Researcher: The binder covers a patch made mostly of loops, mixing charged, polar and aromatic side chains, on a uracil-DNA glycosylase-like domain-containing protein.

The target sequence is: MPISKLKRDLSACTICKDRFAATRTRHGPRPIVWFDKGARLLIASQAPGARAHDGGRPFIDPSGNRLRDWMGVDGDTFYDRSRVAIVPMAFCFPGYNAQGSDLPPPPVCAKTWRADILEQLPDIRLTLLIGGYAQKYHLGGDATSVTDTVARWRDHAPAIIPLPHPSWRNTAWIKRNPWFETELLPVLKSRVKEALAP

The starting design, an 87-residue minibinder, is: GKKREVIRALAAYKEAMENPGAPGAEKAMDEARSILFEYGIVGDMLDSIFVLPDKKGVTDFEEFLDKYIDEIPLTPRQLAILKDLLQ

The two are predicted to dock like this:
């Protein structure tokens, strides 16, 4: 199946319509599709936030700035779909729970789309697993807590690097785990540069 | 009023976020987040609010908001929500 047809079908997806209408925001599905064939770097993230939902582009919030800083790339590189595929566990903003946190990615989204999408991206050389949902999907039983999984990043080299979510909420976590900045981030930047080299 | 409750909840959230291992930090963070949610302060809006305070060297969160609200990396809609709460 051509990747263009897959992207059209994904962009038209309404499977979660009733689920999202039942949340406090009462929003409709808006799949954020940001990948194309030939990409060598895969960002396996959780789901679009509300700002991405409103703007139609992934990672346009401050956490996206932090992620790009971690990767050592600018916006032109990050958003080039022919080089970087942004493939979250769910393509739509899921809404908020009672505490105002984003709801988890609906499992049906990955079950419906993920295998077919990954089959269309045969050139991926490096996969970044951002947060526990992507880590659980891609690492299975090897994924434990985000802290443990990220601390064992060397076990998944060279093709996979697990990361915490780049939310400013995790600033204290970064400070308590100084190996993240001193050991992991330099390797991440090197591997991203390598993956994206001509 | 709502301004005082919002500022108090933001300060409580920041304290819990900065001390995640402290006893009761997760519960305190959830309680603060729930209060902020009822006022429309959610998701990345909350993250955006905490990008600047350390950079500006301001220890009083109300003073920070009074001086720097227009520099917080918020969308126009998010900024309007925050300004309405702080009237």
């Amino acid at each position: 199946m051509p990747i263009s047809k897959l992207k059209r079908d994904l962009s038209a997806c309404t499977i979660c319509k009733d689920r999202f209408a039942a949340t406090r925001t009462r929003h409709g599905p808006r799949p954020i599709v940001w990948f194309d064939k030939g990409a060598r770097l895969l960002i396996a993230s959780q789901a679009p936030g509300a700002r991405a939902h409103d703007g139609g582009r992934p990672f346009i919030d401050p956490s996206g700035n932090r992620l790009r800083d971690w990767m050592g790339v600018d916006g032109d590189t990050f958003y080039d779909r022919s080089r970087v595929a942004i493939v979250p566990m769910a393509f739509c903003f899921p809404g908020y729970n009672a505490q105002g946190s984003d709801l988890p990615p609906p499992p049906v989204c990955a079950k419906t789309w993920r295998a077919d999408i990954l089959e269309q991206l045969p050139d991926i050389r490096l996969t970044l697993l951002i947060g526990g949902y992507a880590q659980k999907y891609h690492l299975g039983g090897d994924a434990t807590s985000v802290t443990d999984t990220v601390a064992r990043w060397r076990d998944h080299a060279p093709a996979i690097i697990p990361l915490p979510h780049p939310s400013w909420r995790n600033t204290a976590w970064i400070k308590r785990n100084p190996w993240f900045e001193t050991e992991l981030l330099p390797v991440l930047k090197s591997r991203v540069k390598e993956a994206l080299a001509p | 009023g709502k301004k005082r409750e919002v500022i108090r909840a933001l300060a409580a959230y920041k304290e819990a976020m900065e001390n995640p291992g402290a006893p009761g930090a997760e519960k305190a963070m959830d309680e603060a987040r729930s209060i902020l949610f009822e006022y429309g302060i959610v998701g990345d809006m909350l993250d955006s609010i905490f990008v600047l305070p350390d950079k500006k060297g301001v220890t009083d969160f109300e003073e920070f908001l009074d001086k720097y609200i227009d520099e917080i990396p918020l969308t126009p809609r998010q900024l309007a929500i925050l300004k309405d709460l702080l009237q």

Modeller: Structures and binding effects alike are computed, not measured, and may be mistaken. Each trial alters the best design so far, the template, and is compared with it.

Researcher: State whether changing the binder's Phe37 to Glu and Gln78 to Asp is favourable or unfavourable.

Modeller: Strongly unfavourable for predicted binding. Phe37, on helix 2, lies against the target's Arg24, Tyr96 and Ala98 to Gly100, while Gln78, on helix 5, hydrogen-bonds to target Arg51. The variant cannot be placed reliably. Losing the broad aromatic contact is a plausible cause, but the changes cannot be separated.

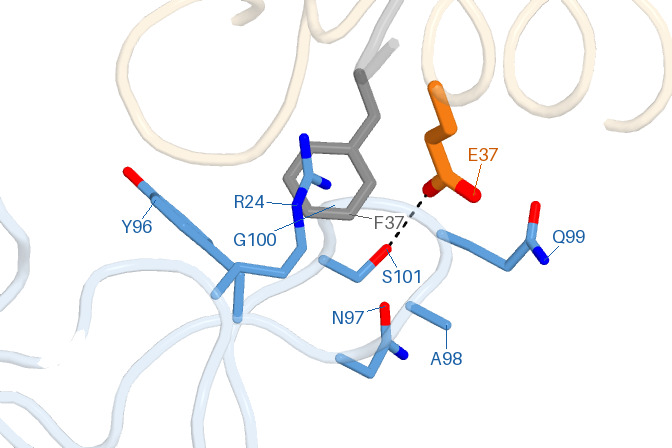
Phe37 to Glu beside target Arg24 and Tyr96 through Ser101, with the old side chain gray, the new one orange and target residues blue. Here and below, any dashes link polar atoms that lie close in one sampled model; the text counts only contacts that most of the models share.

Researcher: After Ser48 to Gly, does the binder attach better than before?

Modeller: No, it is predicted to attach far less well. Ser48, on helix 3, hydrogen-bonds to target Arg51, and with glycine no dependable bound arrangement emerges. Glycine removes the hydroxyl and may also loosen the helix.

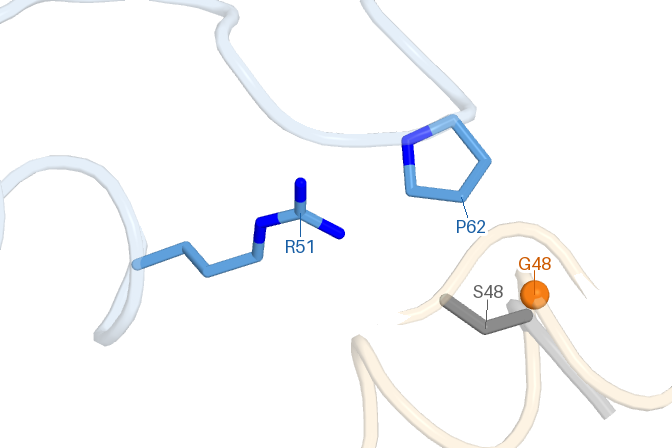
Ser48 to Gly, with target Arg51 and Pro62.

Researcher: Is Gly43 to Ser harmful or helpful?

Modeller: Helpful, by the predictions, so Ser43 enters the template. Gly43, on helix 3, only grazes the target's Tyr96, Gly100 and Asp102. Serine hydrogen-bonds to the Gly100 backbone through both backbone and side chain, rests against Ser101 and bonds to Asp102. A small hydroxyl seems to suit this polar loop, although binder Glu38 loses its salt bridge to target Arg24.

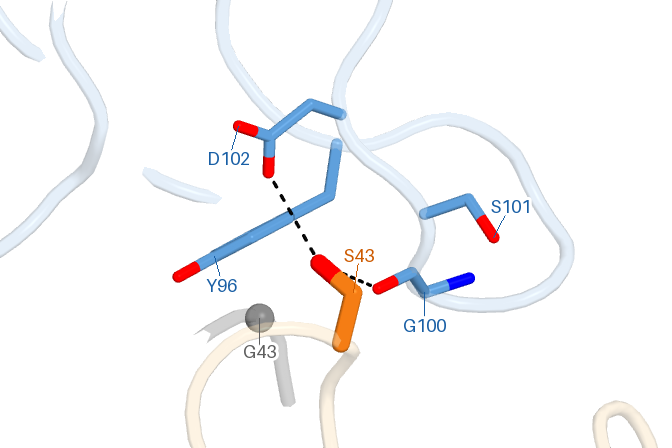
Gly43 to Ser, with target Tyr96, Gly100, Ser101 and Asp102.

Researcher: What's the likely effect of Gln78 to Glu?

Modeller: Likely no real change in predicted binding, so the template stays. Gln78 only brushes target Arg51 in this model, whereas glutamate forms a salt bridge with it. However, binder Asp44 loses its own bridge to that arginine and binder Thr75 loses contact too, which may cancel the gain.

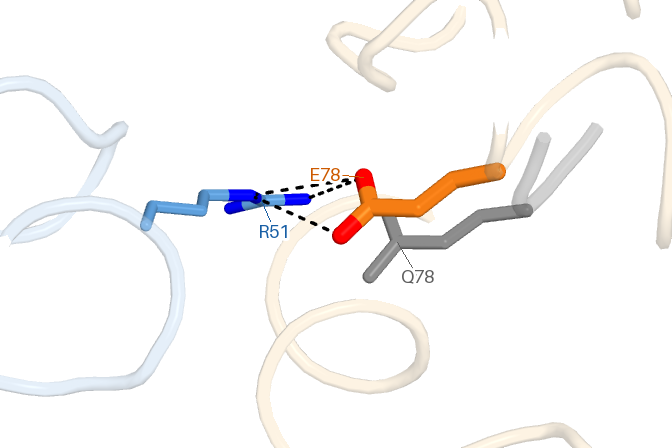
Gln78 to Glu, with target Arg51.

Researcher: Is the Phe50 to Met variant an improvement over the template?

Modeller: No, it's a predicted step backward. Phe50, on helix 3, lightly touches target Trp168, and methionine keeps no consistent contact with the target here. So faint a contact hardly explains the loss.

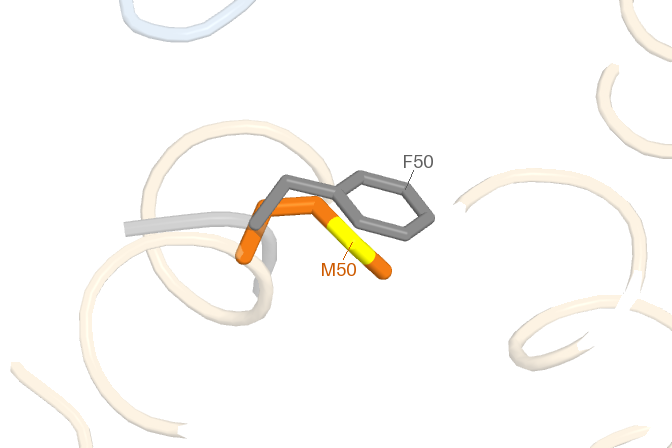
Phe50 to Met, with no target residue near enough to be drawn.

Researcher: Is Ser48 to Lys favourable or unfavourable for binding?

Modeller: Very unfavourable, as modelled. The serine that bonds to target Arg51 is gone, and the binder has no trustworthy placement. Lysine could crowd and repel the arginine, but since glycine also fares badly, losing the small hydrogen-bonding side chain is the simpler inference.

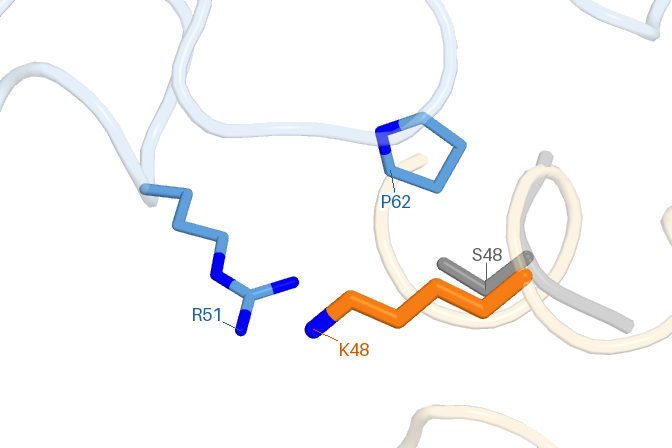
Ser48 to Lys, with target Arg51 and Pro62.

Researcher: Does the binder attach better after Met17 to Val?

Modeller: Yes, it is expected to attach better, and Val17 is carried forward. Met17, on helix 1, leans on target Arg169, while valine meets both Arg169 and Trp168. Binder Lys14 and Phe50 also settle against that tryptophan as Val51 leaves it, and binder Asp47 loses its bond to target Ser167. The compact side chain may let the binder fit more snugly around the ring.

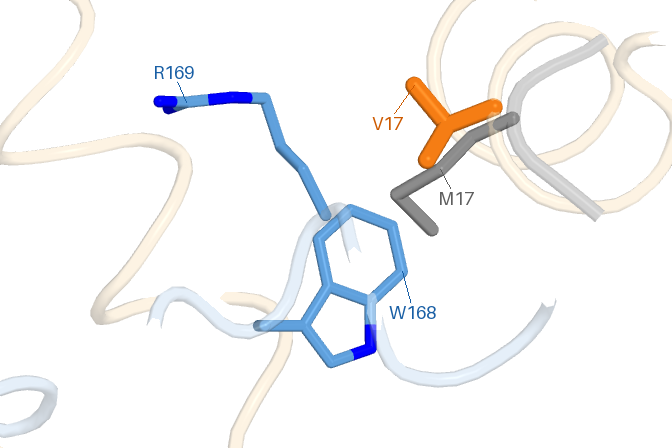
Met17 to Val, with target Trp168 and Arg169.

Researcher: Is Pro20 to Val harmful or helpful?

Modeller: Neither, apparently, in the predictions. Either side chain at this loop position merely skims target Arg176, so the interface gains little. The template keeps proline.

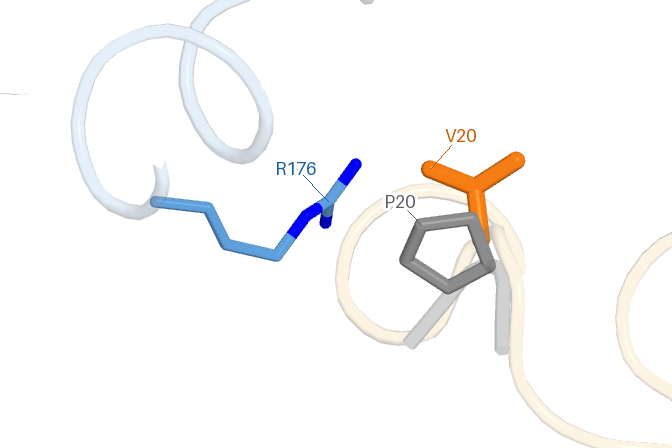
Pro20 to Val, with target Arg176.

Researcher: What's the likely effect of Asp30 to His?

Modeller: Computed binding is about the same. Asp30, on helix 2, has only a glancing contact with target Gln99. Histidine sits more fully against it, but that extra packing seems to be worth little, and aspartate stays.

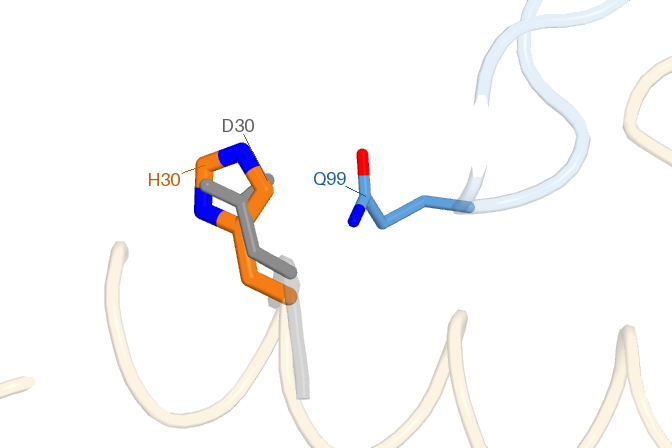
Asp30 to His, with target Gln99.

Researcher: Does Arg33 to Val improve on the template?

Modeller: No, it's a large step backward in predicted binding. Arg33, on helix 2, lies along target Gln99 and hydrogen-bonds to Ser101, while valine scarcely reaches either. This loop probably calls for a long side chain with a polar tip, and valine is also less suited to a helix.

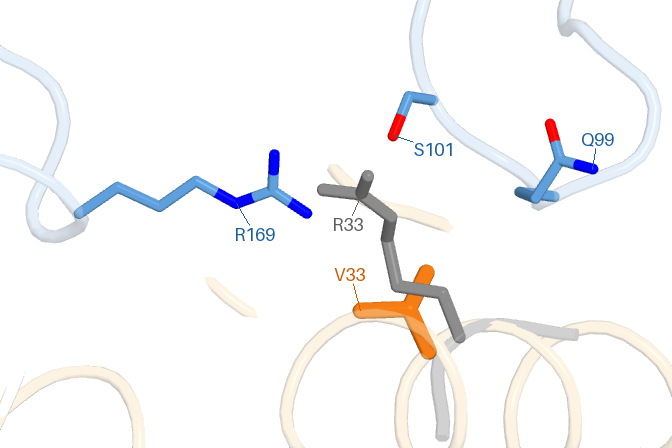
Arg33 to Val, with target Gln99, Ser101 and Arg169.

Researcher: State whether Leu74 to Gln is favourable or unfavourable.

Modeller: Strongly unfavourable, the predictions say. Both residues, in a binder loop, make only marginal contact with target Arg51, but binder Gln78 loses its hydrogen bond to that arginine. The contacts don't account for so large a drop. Leucine may support the binder's own fold in a way that polar glutamine cannot.

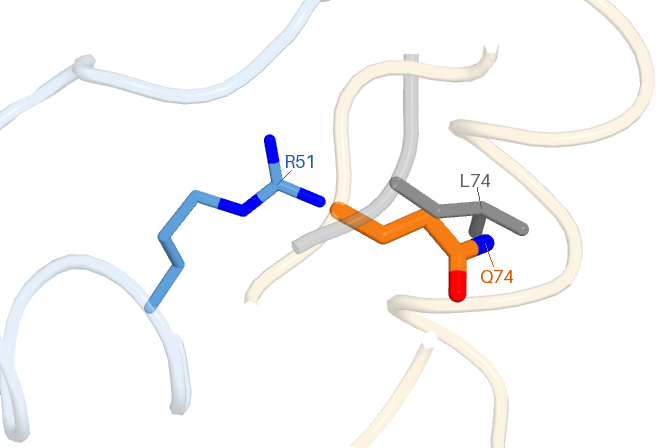
Leu74 to Gln, with target Arg51.

Researcher: After Met29 to Asp, does the binder attach better than before?

Modeller: Yes, it attaches better as modelled, and Asp29 joins the template. Met29, on helix 2, has no lasting contact with the target, whereas aspartate forms a salt bridge with target Arg169. Binder Asp47 also regains its bond to target Ser167. Giving the arginine an opposite charge is the likely benefit.

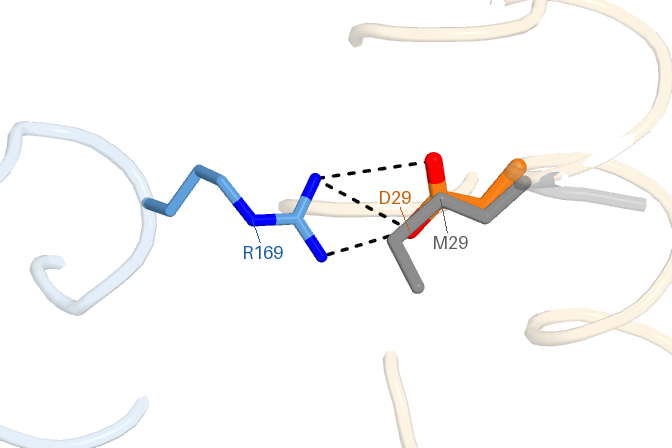
Met29 to Asp, with target Arg169.

Researcher: On this template, is Gln78 to Glu harmful or helpful?

Modeller: Neither, by prediction, so glutamine stays. Its hydrogen bond to target Arg51 becomes a salt bridge, but binder Asp44 again loses its bridge, now making backbone hydrogen bonds instead. Binder Pro73 loses its bond to Arg51, and Ser43 its bond to target Asp102. The added acid seems to reshuffle partners without net gain.

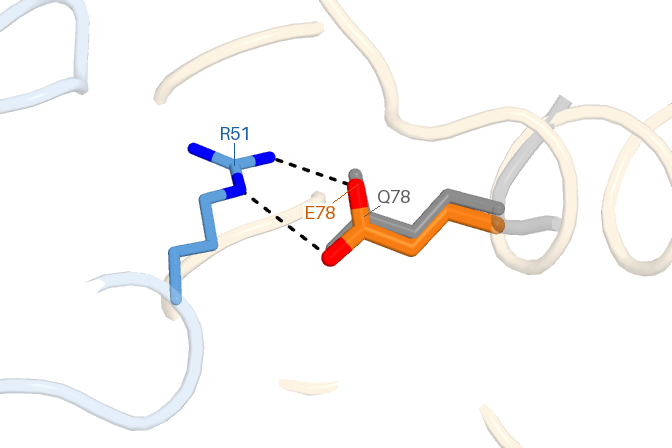
Gln78 to Glu, with target Arg51.

Researcher: What's the likely effect of Phe50 to Met together with Pro53 to Asn?

Modeller: A predicted gain in binding, and both helix 3 changes are kept. Phe50 now rests on target Trp168 and makes a backbone hydrogen bond to it, while methionine keeps only the packing. Neither Pro53 nor Asn53 steadily contacts the target. Elsewhere, binder Phe37 gains contact with target Tyr96 and Val51 with Trp168, while binder Glu18 and Pro20 lose contacts.

Removing proline might relax the helix. Still, methionine alone loses ground on an earlier template and asparagine is never tried alone, so neither change can take the credit.

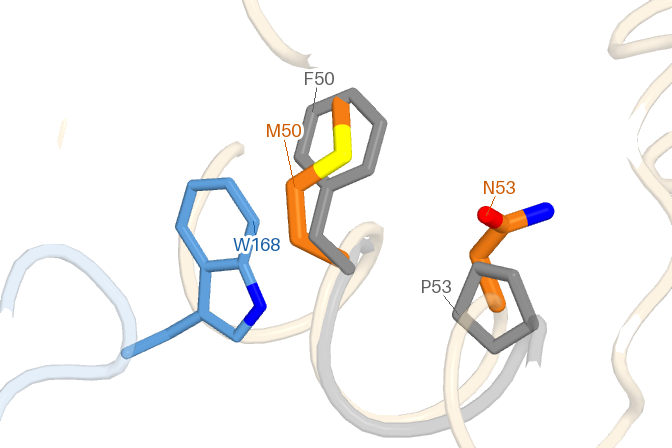
Phe50 to Met and Pro53 to Asn, with target Trp168.

Researcher: Is the variant with Ser34 to Ala and Glu38 to Lys an improvement?

Modeller: No, it's predicted to be on par, and neither helix 2 change is kept. Ser34 grazes target Gln99, and alanine grazes Ala98 as well. Glu38 has its salt bridge to target Arg24 in this template, while lysine finds no regular partner. That bridge seems dispensable, unless alanine offsets its loss.

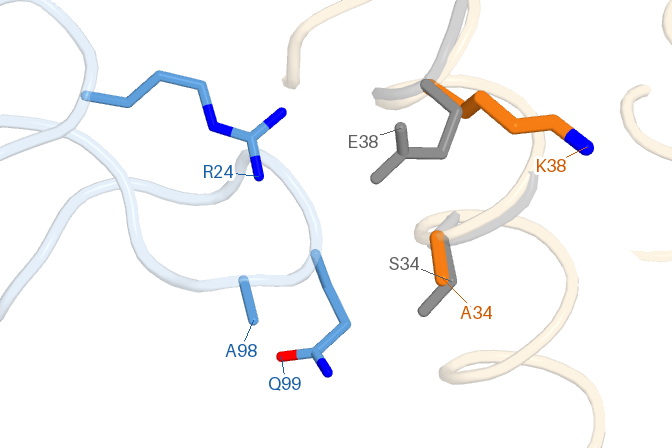
Ser34 to Ala and Glu38 to Lys, with target Arg24, Ala98 and Gln99.

Researcher: Is Asp47 to Glu favourable or unfavourable for binding?

Modeller: Neither; it looks neutral in the predictions, and aspartate stays. Both acids hydrogen-bond from helix 3 to target Ser167. The longer glutamate also lies against Ser167 and Trp168 and bonds to the tryptophan's backbone. Why these extra contacts bring no gain is unclear.

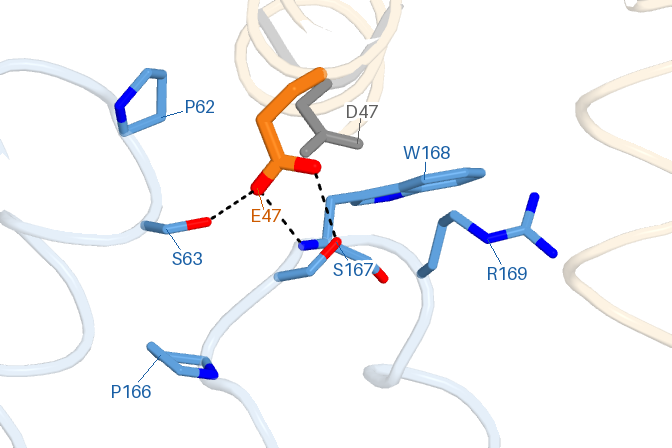
Asp47 to Glu, with target Pro62, Ser63 and Pro166 through Arg169.

Researcher: Which design comes out best overall?

Modeller: The one carrying Met17 to Val, Met29 to Asp, Gly43 to Ser, Phe50 to Met and Pro53 to Asn. Its predicted binding is far better than the starting design's, and its interface is modelled with confidence.

Its sequence is: GKKREVIRALAAYKEAVENPGAPGAEKADDEARSILFEYGIVSDMLDSIMVLNDKKGVTDFEEFLDKYIDEIPLTPRQLAILKDLLQ

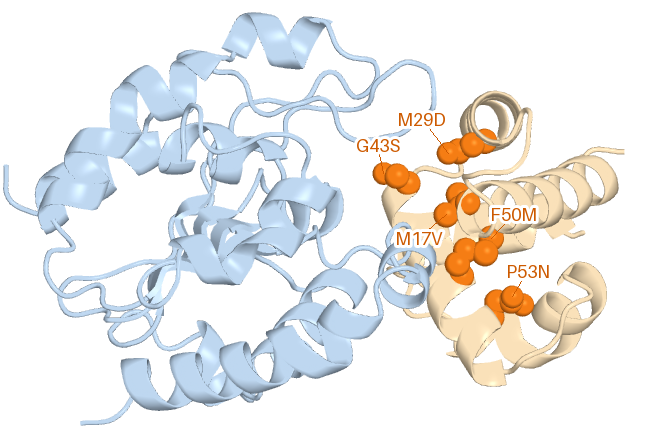
The whole final complex, with the target pale blue, the binder pale orange and side chains that differ from the start as orange spheres.

Researcher: What does this target want from a binder?

Modeller: Along the target's loop from Tyr96 to Asp102, the predictions favour a small hydroxyl at binder position 43 and a long hydrogen-bond donor at 33. They probably favour an aromatic ring at 37 too, though it is only changed in a pair. Around target Trp168 and Arg169, they favour a compact hydrophobic residue at 17, an acid at 29, and nonpolar packing from 50 and 51, with Met50 accompanied by Asn53. At target Arg51, they favour keeping binder Ser48, alongside Asp44 and Gln78.

They argue against glycine or lysine at 48, valine at 33, and polar glutamine in place of Leu74, even though that leucine hardly meets the target. Extra contact at 30 or 47, or glutamate at 78, brings no expected gain.